# Designing a minibinder for a death-on-curing family toxin

The target is a type II toxin-antitoxin system death-on-curing family toxin from a Chlamydiia bacterium.

Target sequence: MMTKEIKYLSIHDIIEIHEDLQQGLGGRRGVKDREILCSLLEEMSAFIESNKSKDIWEVAAAYICSFTKKRPFFEGNARAACVSGLYFLELNEIVAPLEEARVEELMKKVKAGEMGIPEVASFLKGEDSSEMVAQALTEINQMYSDVLQNLAK

Starting binder sequence: DDDDDDDFDEIFELLENGDYSNEGFYIKVFVFSRRIIRLLRNKDLSEKDRKFFRKLRKLLMKLIKAKQESEEEFEEVKEEIKEFLREFKKQ

Predicted starting complex, target first:
Amino acid sequence: MMTKEIKYLSIHDIIEIHEDLQQGLGGRRGVKDREILCSLLEEMSAFIESNKSKDIWEVAAAYICSFTKKRPFFEGNARAACVSGLYFLELNEIVAPLEEARVEELMKKVKAGEMGIPEVASFLKGEDSSEMVAQALTEINQMYSDVLQNLAK
Amino acid sequence: DDDDDDDFDEIFELLENGDYSNEGFYIKVFVFSRRIIRLLRNKDLSEKDRKFFRKLRKLLMKLIKAKQESEEEFEEVKEEIKEFLREFKKQ
Repeated sequence: MMTKEIKYLSIHDIIEIHEDLQQGLGGRRGVKDREILCSLLEEMSAFIESNKSKDIWEVAAAYICSFTKKRPFFEGNARAACVSGLYFLELNEIVAPLEEARVEELMKKVKAGEMGIPEVASFLKGEDSSEMVAQALTEINQMYSDVLQNLAK
Repeated sequence: DDDDDDDFDEIFELLENGDYSNEGFYIKVFVFSRRIIRLLRNKDLSEKDRKFFRKLRKLLMKLIKAKQESEEEFEEVKEEIKEFLREFKKQ
């Protein structure tokens, strides 16, 4: 099967997403700085070009993290970030396997600066379970063991 | 036409199983609303389906506003949506 071309969000998609959110849920409307929004899209393009695997989950994560960091809107940046990342996946025929409580957790953690692109990508896939924490601890313990062995030589 | 059944199942799931008091519910409704907007921009969509999706999106936005008002209003709009979906399936 041929590799499909990835569909990306346009600046109009992003502005419409934010306008819908503010219309429905309230809060200050408007793009705070249009140059920040354009810069965000240029950074997304650069990230995509540097990502040779074209990992779609990492692209979605980049949308989410970039909006939260760059804050192109006066208010509602975290909501717009989450809707944009999840909608990007749907443009590419992927519905993230996240229940509502997990989506809320995603938004809170990204807003708090607790997750970067790799962590968000794993979260969107559903891979940030207890199993993944246990595996990370195992890898850390193995690394310490290797360091101690090397020092003893 | 067959894609409409998948959309119906998803919206029924949101209405039946959602935690209507958290941000996750809102975010999923707005992602679904974006899906509807994309469908409405498809030039191959029939006028019957176009009218259906326009109304469905309006009802979803009404549901969001009703949730912010009261549980009673939210349940009324939720039932309105369920009836609307049932009426469309009969055709």

All target–binder structures here are computer models, and the binding outcomes drawn from them are predictions, not measurements.

## Design 1

What does tyrosine in place of the starting binder's Asn22 do?

Prediction: It is expected to enhance affinity. In its loop, Asn22 hydrogen-bonds to the target's Glu104. Tyrosine gives up that bond but lies against Glu100 and Ala101 as well as Glu104, so broader coverage may explain the gain. The binder's Glu23 adds a backbone hydrogen bond to Glu104, and its Lys28 a salt bridge to Glu100. This design becomes the running best.

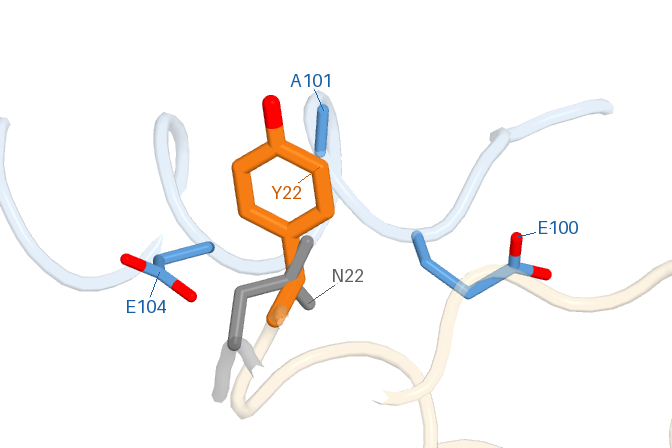
Tyrosine in place of Asn22 near Glu100, Ala101 and Glu104, with the old side chain gray, the new one orange and target residues blue. Only one of the repeated predictions is pictured each time, with dashes for its possible hydrogen bonds; the text goes by what most predictions agree on, which may be fewer bonds.

## Design 2

How does glutamate in place of the binder's Arg34 fare?

Prediction: Binding is predicted to weaken sharply. From helix 2, Arg34 forms salt bridges with the target's Glu16 and Asp20 and rests on Ile17 and Tyr87. The variant has no reliable bound model, but a negative charge beside those acids is a plausible liability in this setting.

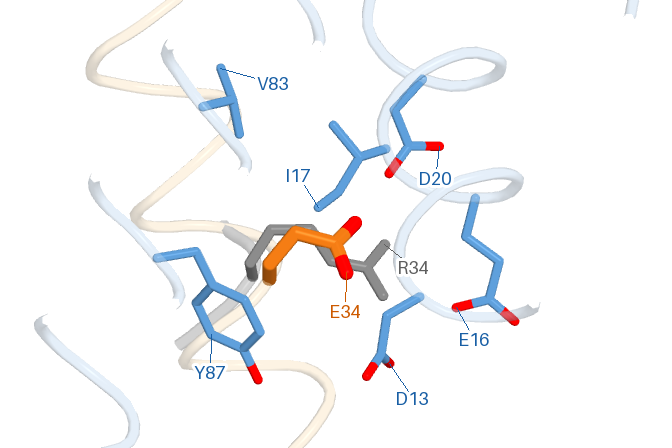
Glutamate in place of Arg34, overlaid on the earlier pose near the target's Glu16, Asp20 and Tyr87.

## Design 3

What follows from asparagine in place of the binder's Asp19?

Prediction: The mutation is expected to reduce affinity greatly. This loop position loses its backbone hydrogen bond to the target's Glu100, the binder shifts, and its Tyr22 comes off Glu100 too. Asparagine has the same backbone, so the effect is probably indirect, perhaps through the loop's shape.

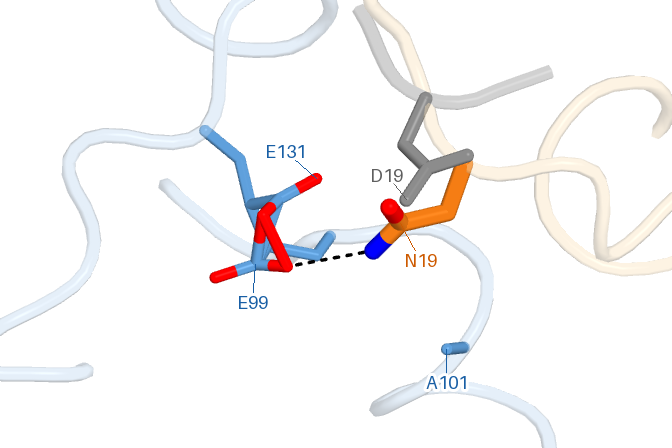
Asparagine in place of Asp19 near the target's Glu99, Ala101 and Glu131, with the old binder overlaid on the new pose.

## Design 4

What about histidine in place of the binder's Gly18?

Prediction: A steep loss is expected, with binding predicted to weaken considerably. Gly18, in the same loop, only grazes the target's Glu100, whereas histidine presses against it and forms a hydrogen bond. However, the binder's Asp19 and Lys28 lose their polar links to Glu100. The new contact seems to displace more useful ones.

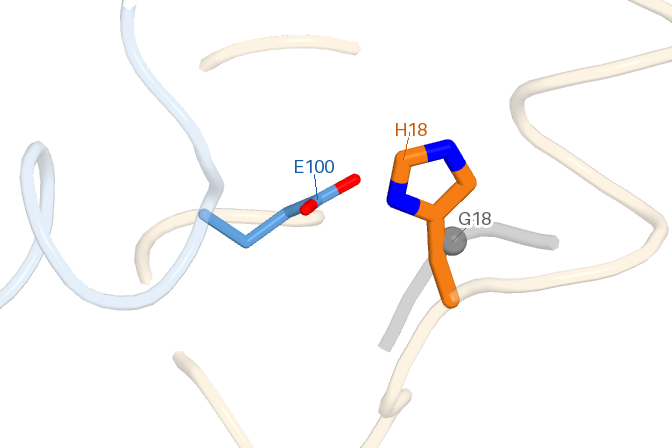
Histidine in place of Gly18 beside the target's Glu100.

## Design 5

What happens when the binder has asparagine in place of Ile27 and tyrosine in place of Lys65?

Prediction: The pair is predicted to be very harmful to binding, and no dependable pose emerges. Ile27, in helix 2, sits among the target's Arg79, Cys82, Val83, Val103 and Met107, while Lys65 in helix 3 just brushes Gln23. Polar asparagine on that largely hydrophobic patch is the likelier cause, though neither mutation is tried alone.

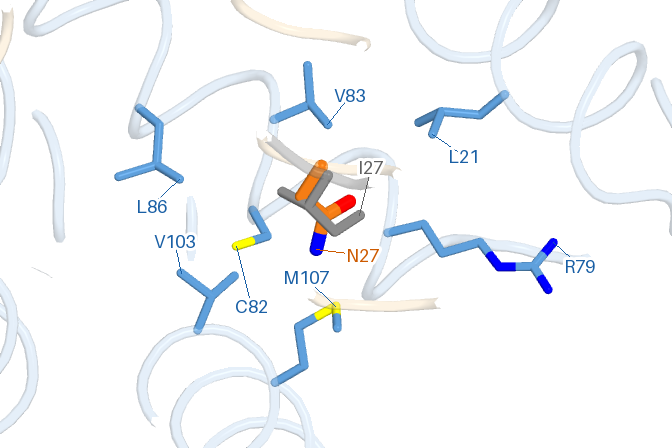
Asparagine in place of Ile27, overlaid on the earlier pose near the target's Cys82, Val83, Val103 and Met107.

## Design 6

How does isoleucine in place of the binder's Glu23 affect binding?

Prediction: It is predicted to diminish binding substantially. In helix 2, isoleucine keeps the backbone hydrogen bond to the target's Glu104 and the contact with Met107, but cannot replace glutamate's salt bridge to Arg79. The binder's Asp19 and Lys28 also lose their polar links to Glu100. Hydrophobic contact appears to be a poor substitute for the charge pair.

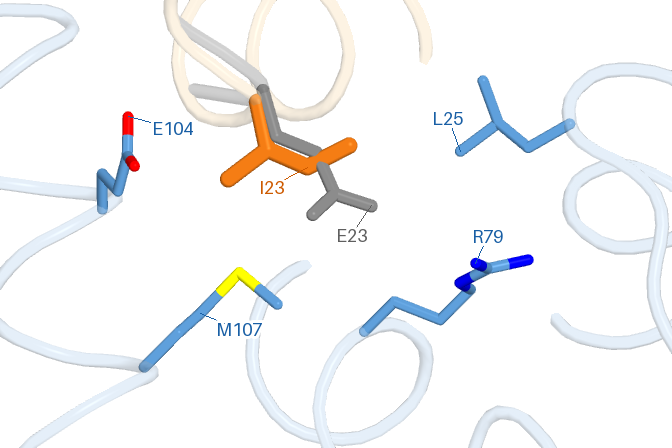
Isoleucine in place of Glu23 near the target's Arg79, Glu104 and Met107.

## Design 7

What comes of leucine in place of the binder's Arg35?

Prediction: Affinity is expected to be much reduced, and the binder cannot be placed with confidence. Arg35 reaches from helix 2 to form a salt bridge with the target's Glu90. Leucine is shorter and uncharged, so it probably leaves that acid without its partner.

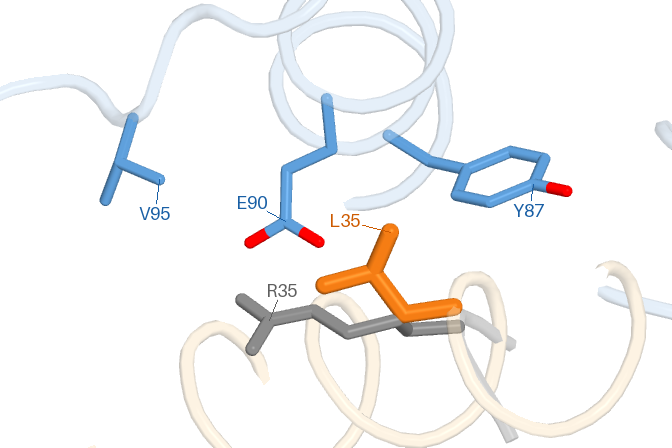
Leucine in place of Arg35, overlaid on the earlier pose near the target's Tyr87, Glu90 and Val95.

## Design 8

How does the binder do with glutamate in place of Asp19 and histidine in place of Phe30?

Prediction: Together they are predicted to weaken binding severely, leaving no trustworthy pose. Phe30, in helix 2, covers the target's Asp20, Leu21 and Leu25, and a smaller, more polar ring may suit those leucines poorly. Yet Asp19, whose backbone bonds to the target's Glu100, is already sensitive in design 3, so either mutation could be responsible.

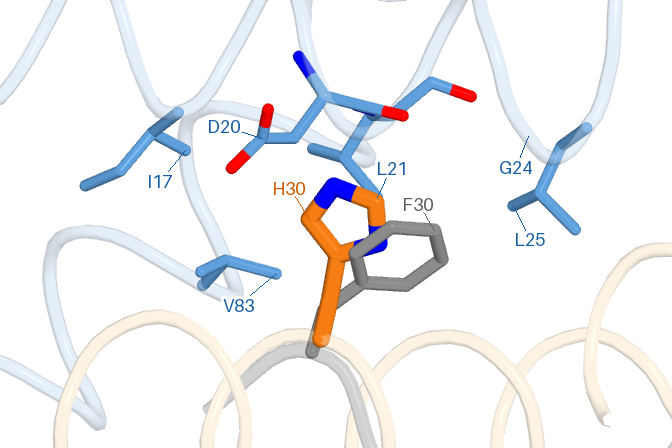
Histidine in place of Phe30, overlaid on the earlier pose near the target's Asp20, Leu21 and Leu25.

## Design 9

What results from arginine in place of the binder's Glu10 and isoleucine in place of its Ser33?

Prediction: The combination is predicted to boost binding. Glu10, in helix 1, lies close to the target's like-charged Glu90, whereas arginine forms a salt bridge with it and touches Val95. In helix 2, Ser33 has no lasting target contact, and isoleucine only skims Asp20.

The binder's Phe30 also gains contact with the target's Val83, Val31 with Tyr87, and Arg34 with Asp13, although Arg57 loses its salt bridge to Asp20. Turning repulsion into attraction is a plausible explanation, but the mutations are not separated. Both join Tyr22 in the running best.

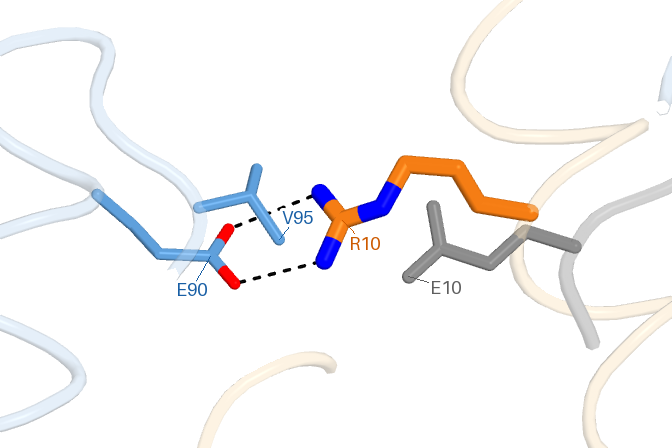
Arginine in place of Glu10 near the target's Glu90 and Val95.

## Design 10

What is the effect of alanine in place of the binder's Val31?

Prediction: This is predicted to be highly harmful to binding, and the bound arrangement becomes uncertain. Val31, in helix 2, nestles against the target's Val83, Leu86, Tyr87 and Glu90. Alanine's lone methyl group probably leaves this mostly hydrophobic site underfilled.

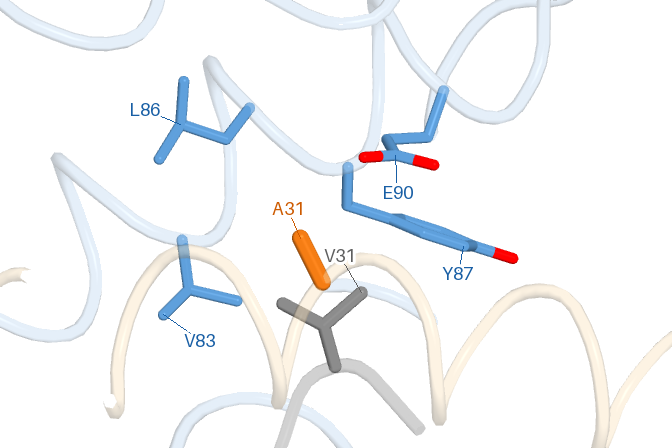
Alanine in place of Val31 near the target's Val83, Leu86, Tyr87 and Glu90.

## Design 11

What if the binder carries histidine in place of Asp9 and isoleucine in place of Lys28?

Prediction: These mutations are expected to reduce affinity markedly. Neither residue at position 9, in helix 1, holds a target contact. In helix 2, isoleucine still rests on the target's Glu100 and Val103 but lacks lysine's salt bridge to Glu100 and hydrogen bond to the Leu98 backbone. The binder shifts, and its Arg34 loses Asp13 while leaning onto Glu16. Losing lysine's amino group may matter most, though His9 could contribute.

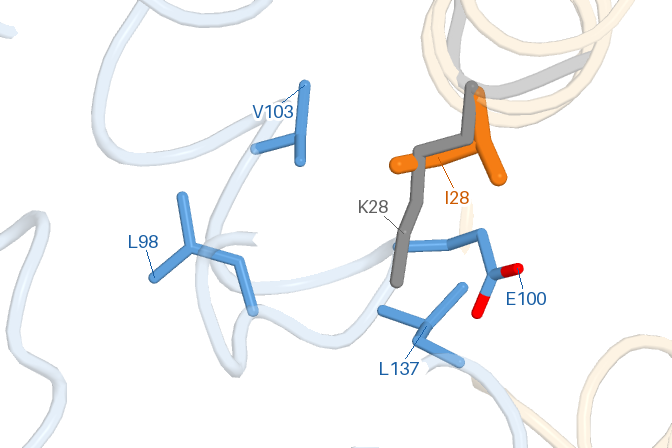
Isoleucine in place of Lys28 near the target's Leu98, Glu100 and Val103, with the old binder overlaid on the new pose.

## Design 12

And leucine in place of the binder's Lys28, on its own?

Prediction: Binding is predicted to weaken, though less than in design 11. Leucine likewise stays against the target's Glu100 and Val103 without the salt bridge or the bond to Leu98. The binder's Val31 also loses Tyr87, and its Arg34 loses Asp13. Both substitutions suggest that this position needs a charged tip as well as a carbon chain.

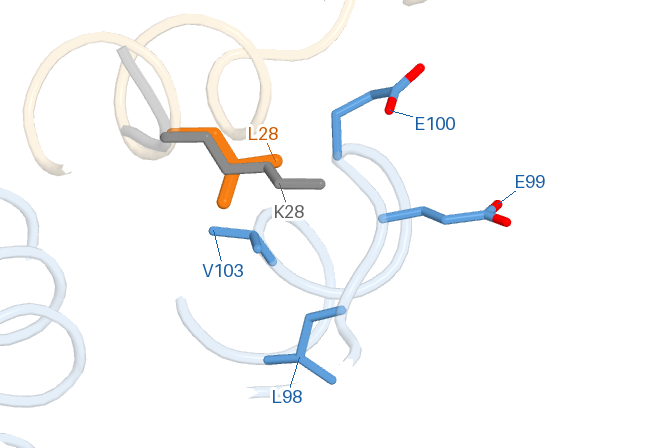
Leucine in place of Lys28 near the target's Leu98, Glu100 and Val103.

## Design 13

How does methionine in place of the binder's Phe32 turn out?

Prediction: It is predicted to be harmless, leaving binding about the same. Although position 32 is in helix 2, neither side chain consistently touches the target, which probably explains the tolerance. The binder's Arg35 gains packing against the target's Glu90, while its Lys28 comes off Val103. The running best keeps Phe32.

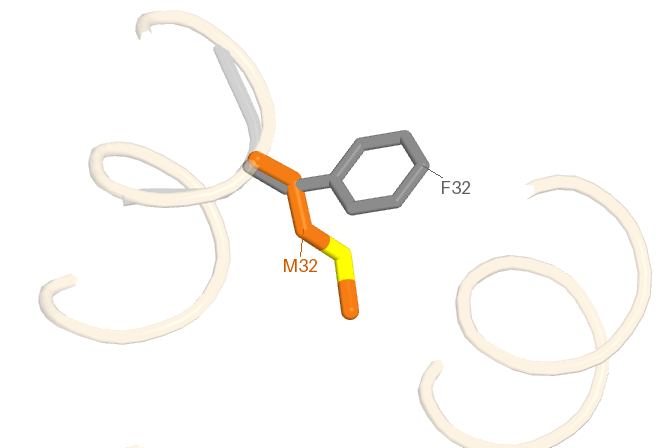
Methionine in place of Phe32, with no target residue near enough to draw.

## Design 14

What does proline in place of the binder's Arg34 do?

Prediction: It is predicted to diminish binding drastically, and no convincing complex is found. Proline cannot reproduce arginine's salt bridges to the target's Asp13, Glu16 and Asp20. It also lacks a backbone amide hydrogen and may distort helix 2, which carries most of the interface.

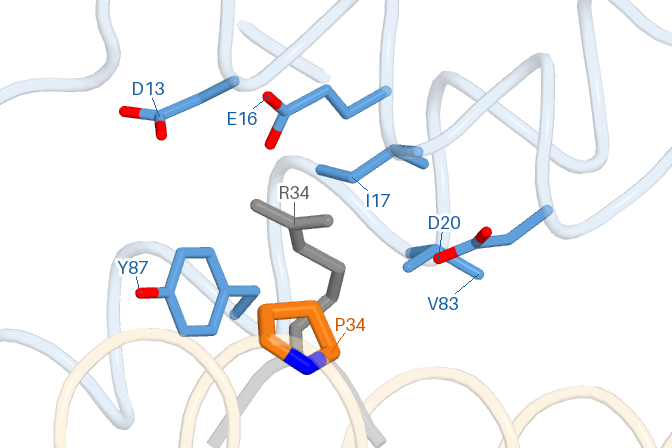
Proline in place of Arg34, overlaid on the earlier pose near the target's Asp13, Glu16 and Asp20.

## Design 15

What happens with glutamate in place of the binder's Arg34 and histidine in place of its Arg38?

Prediction: Affinity is expected to stay roughly unchanged. Glu34 still rests on the target's Ile17 and Tyr87, but faces like charges at Glu16 and Asp20. One helical turn along, His38 keeps the contact with the target's Leu91 without arginine's repulsion from Lys7, and the binder's Ile37 gains contact with Glu16. Relief near Lys7 might offset the lost salt bridges, but the contacts do not fully explain the result. Neither mutation is kept.

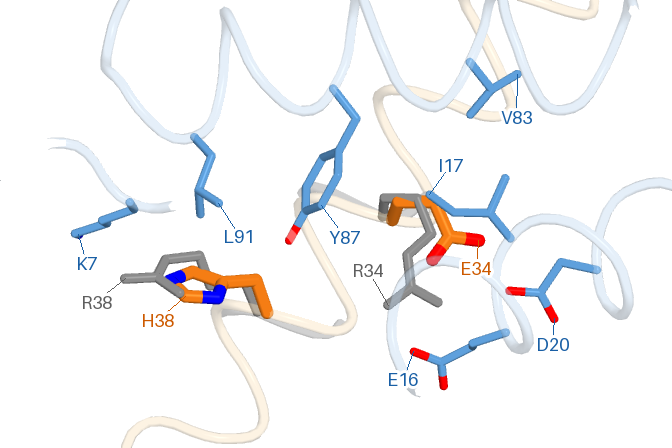
Glutamate in place of Arg34 and histidine in place of Arg38 near the target's Lys7, Glu16, Asp20 and Leu91.

## Design 16

How about glutamate in place of both Arg34 and Lys62 in the binder?

Prediction: This pairing is predicted to weaken binding greatly, with no reliable pose. Lys62, in helix 3, has no stable target contact, while Arg34 pairs with the target's Asp13, Glu16 and Asp20. Both mutations make the binder more negative against an acidic surface. Given design 15, the cost of Glu34 seems to depend on what accompanies it.

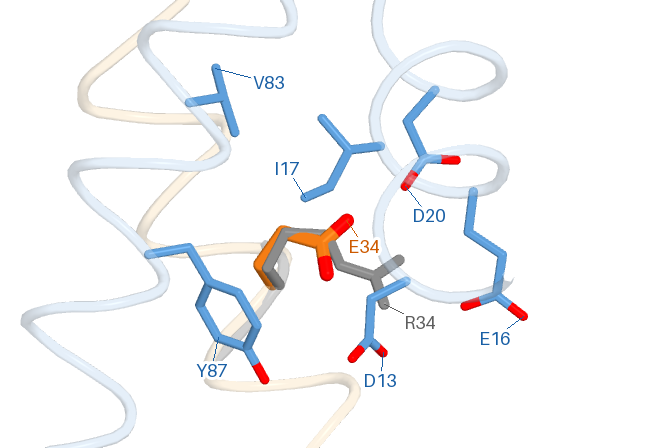
Glutamate in place of Arg34, overlaid on the earlier pose near the target's Asp13, Glu16 and Asp20.

## Design 17

What follows from phenylalanine in place of the binder's Arg34?

Prediction: The mutation is expected to reduce affinity. The ring spreads over the target's Glu16, Ile17, Asp20, Val83 and Tyr87, and a backbone hydrogen bond forms with Tyr87, but arginine's salt bridges are gone. Elsewhere in the binder, Arg35 settles against Tyr87 and Glu90, Arg41 pairs with Asp13, Arg38 leaves Lys7, and Lys65 leaves Gln23. The added contacts apparently compensate only in part.

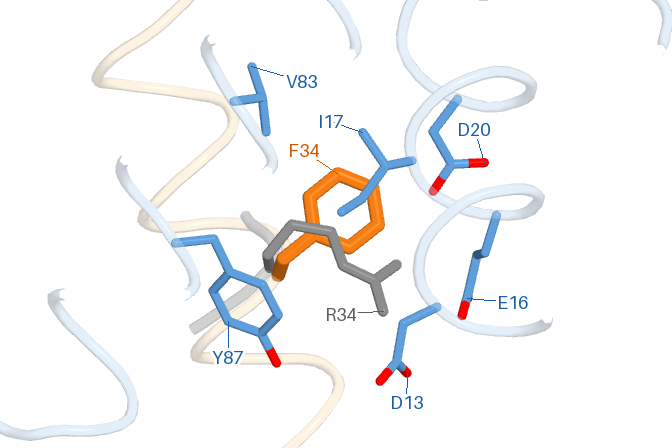
Phenylalanine in place of Arg34 near the target's Glu16, Ile17, Asp20, Val83 and Tyr87.

## Design 18

What comes of alanine in place of the binder's Val31 with glutamate in place of its Arg34?

Prediction: The two are predicted to be very harmful to binding, and the pose is unresolved. They remove valine's bulk beside the target's Val83 and Leu86 and reverse the charge facing Asp13, Glu16 and Asp20. Ala31 alone causes a large predicted loss in design 10, so the share due to Glu34 is unclear.

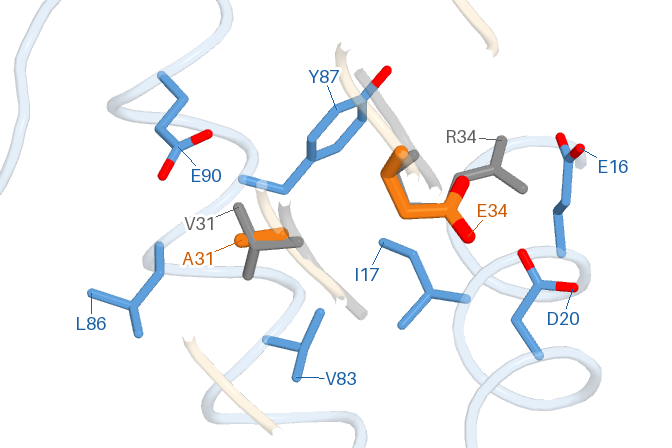
Alanine in place of Val31 and glutamate in place of Arg34, overlaid on the earlier pose near the target's Glu16, Asp20, Val83 and Leu86.

## The overall best design

Design 9 is the overall best, carrying Arg10, Tyr22 and Ile33. Its interface is modeled with confidence, and it is predicted to bind far more strongly than the starting binder.

Final binder sequence: DDDDDDDFDRIFELLENGDYSYEGFYIKVFVFIRRIIRLLRNKDLSEKDRKFFRKLRKLLMKLIKAKQESEEEFEEVKEEIKEFLREFKKQ

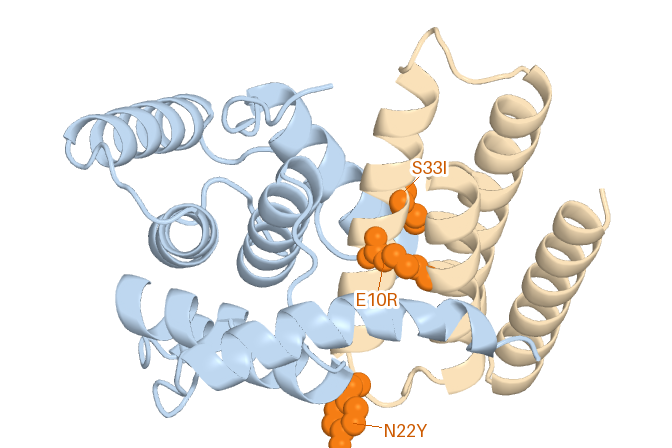
The whole final complex, with the target pale blue, the binder pale orange and side chains that differ from the start as orange spheres.

## What this target wants from a binder

The predictions favor a helix with well-fitting hydrophobic side chains: the binder's Ile27, Phe30 and Val31 cover the target's Leu21, Leu25, Val83, Leu86, Val103 and Met107. The evidence is clearest for Val31, since the others change only in paired mutations.

Around that core, they favor complementary charges. The binder's Arg10 and Arg35 meet the target's Glu90, Lys28 meets Glu100, and Glu23 meets Arg79. Arg34 suits the acidic Asp13, Glu16 and Asp20, although glutamate is tolerated there alongside His38. In the binder's loop, the models prefer Gly18, Asp19 and an aromatic Tyr22 lying across the target's Glu100, Ala101 and Glu104.

The predictions argue against shrinking the core or making it polar, putting proline in the contact helix, trading salt bridges for hydrophobic side chains, and adding a contact to Glu100 at the expense of existing ones.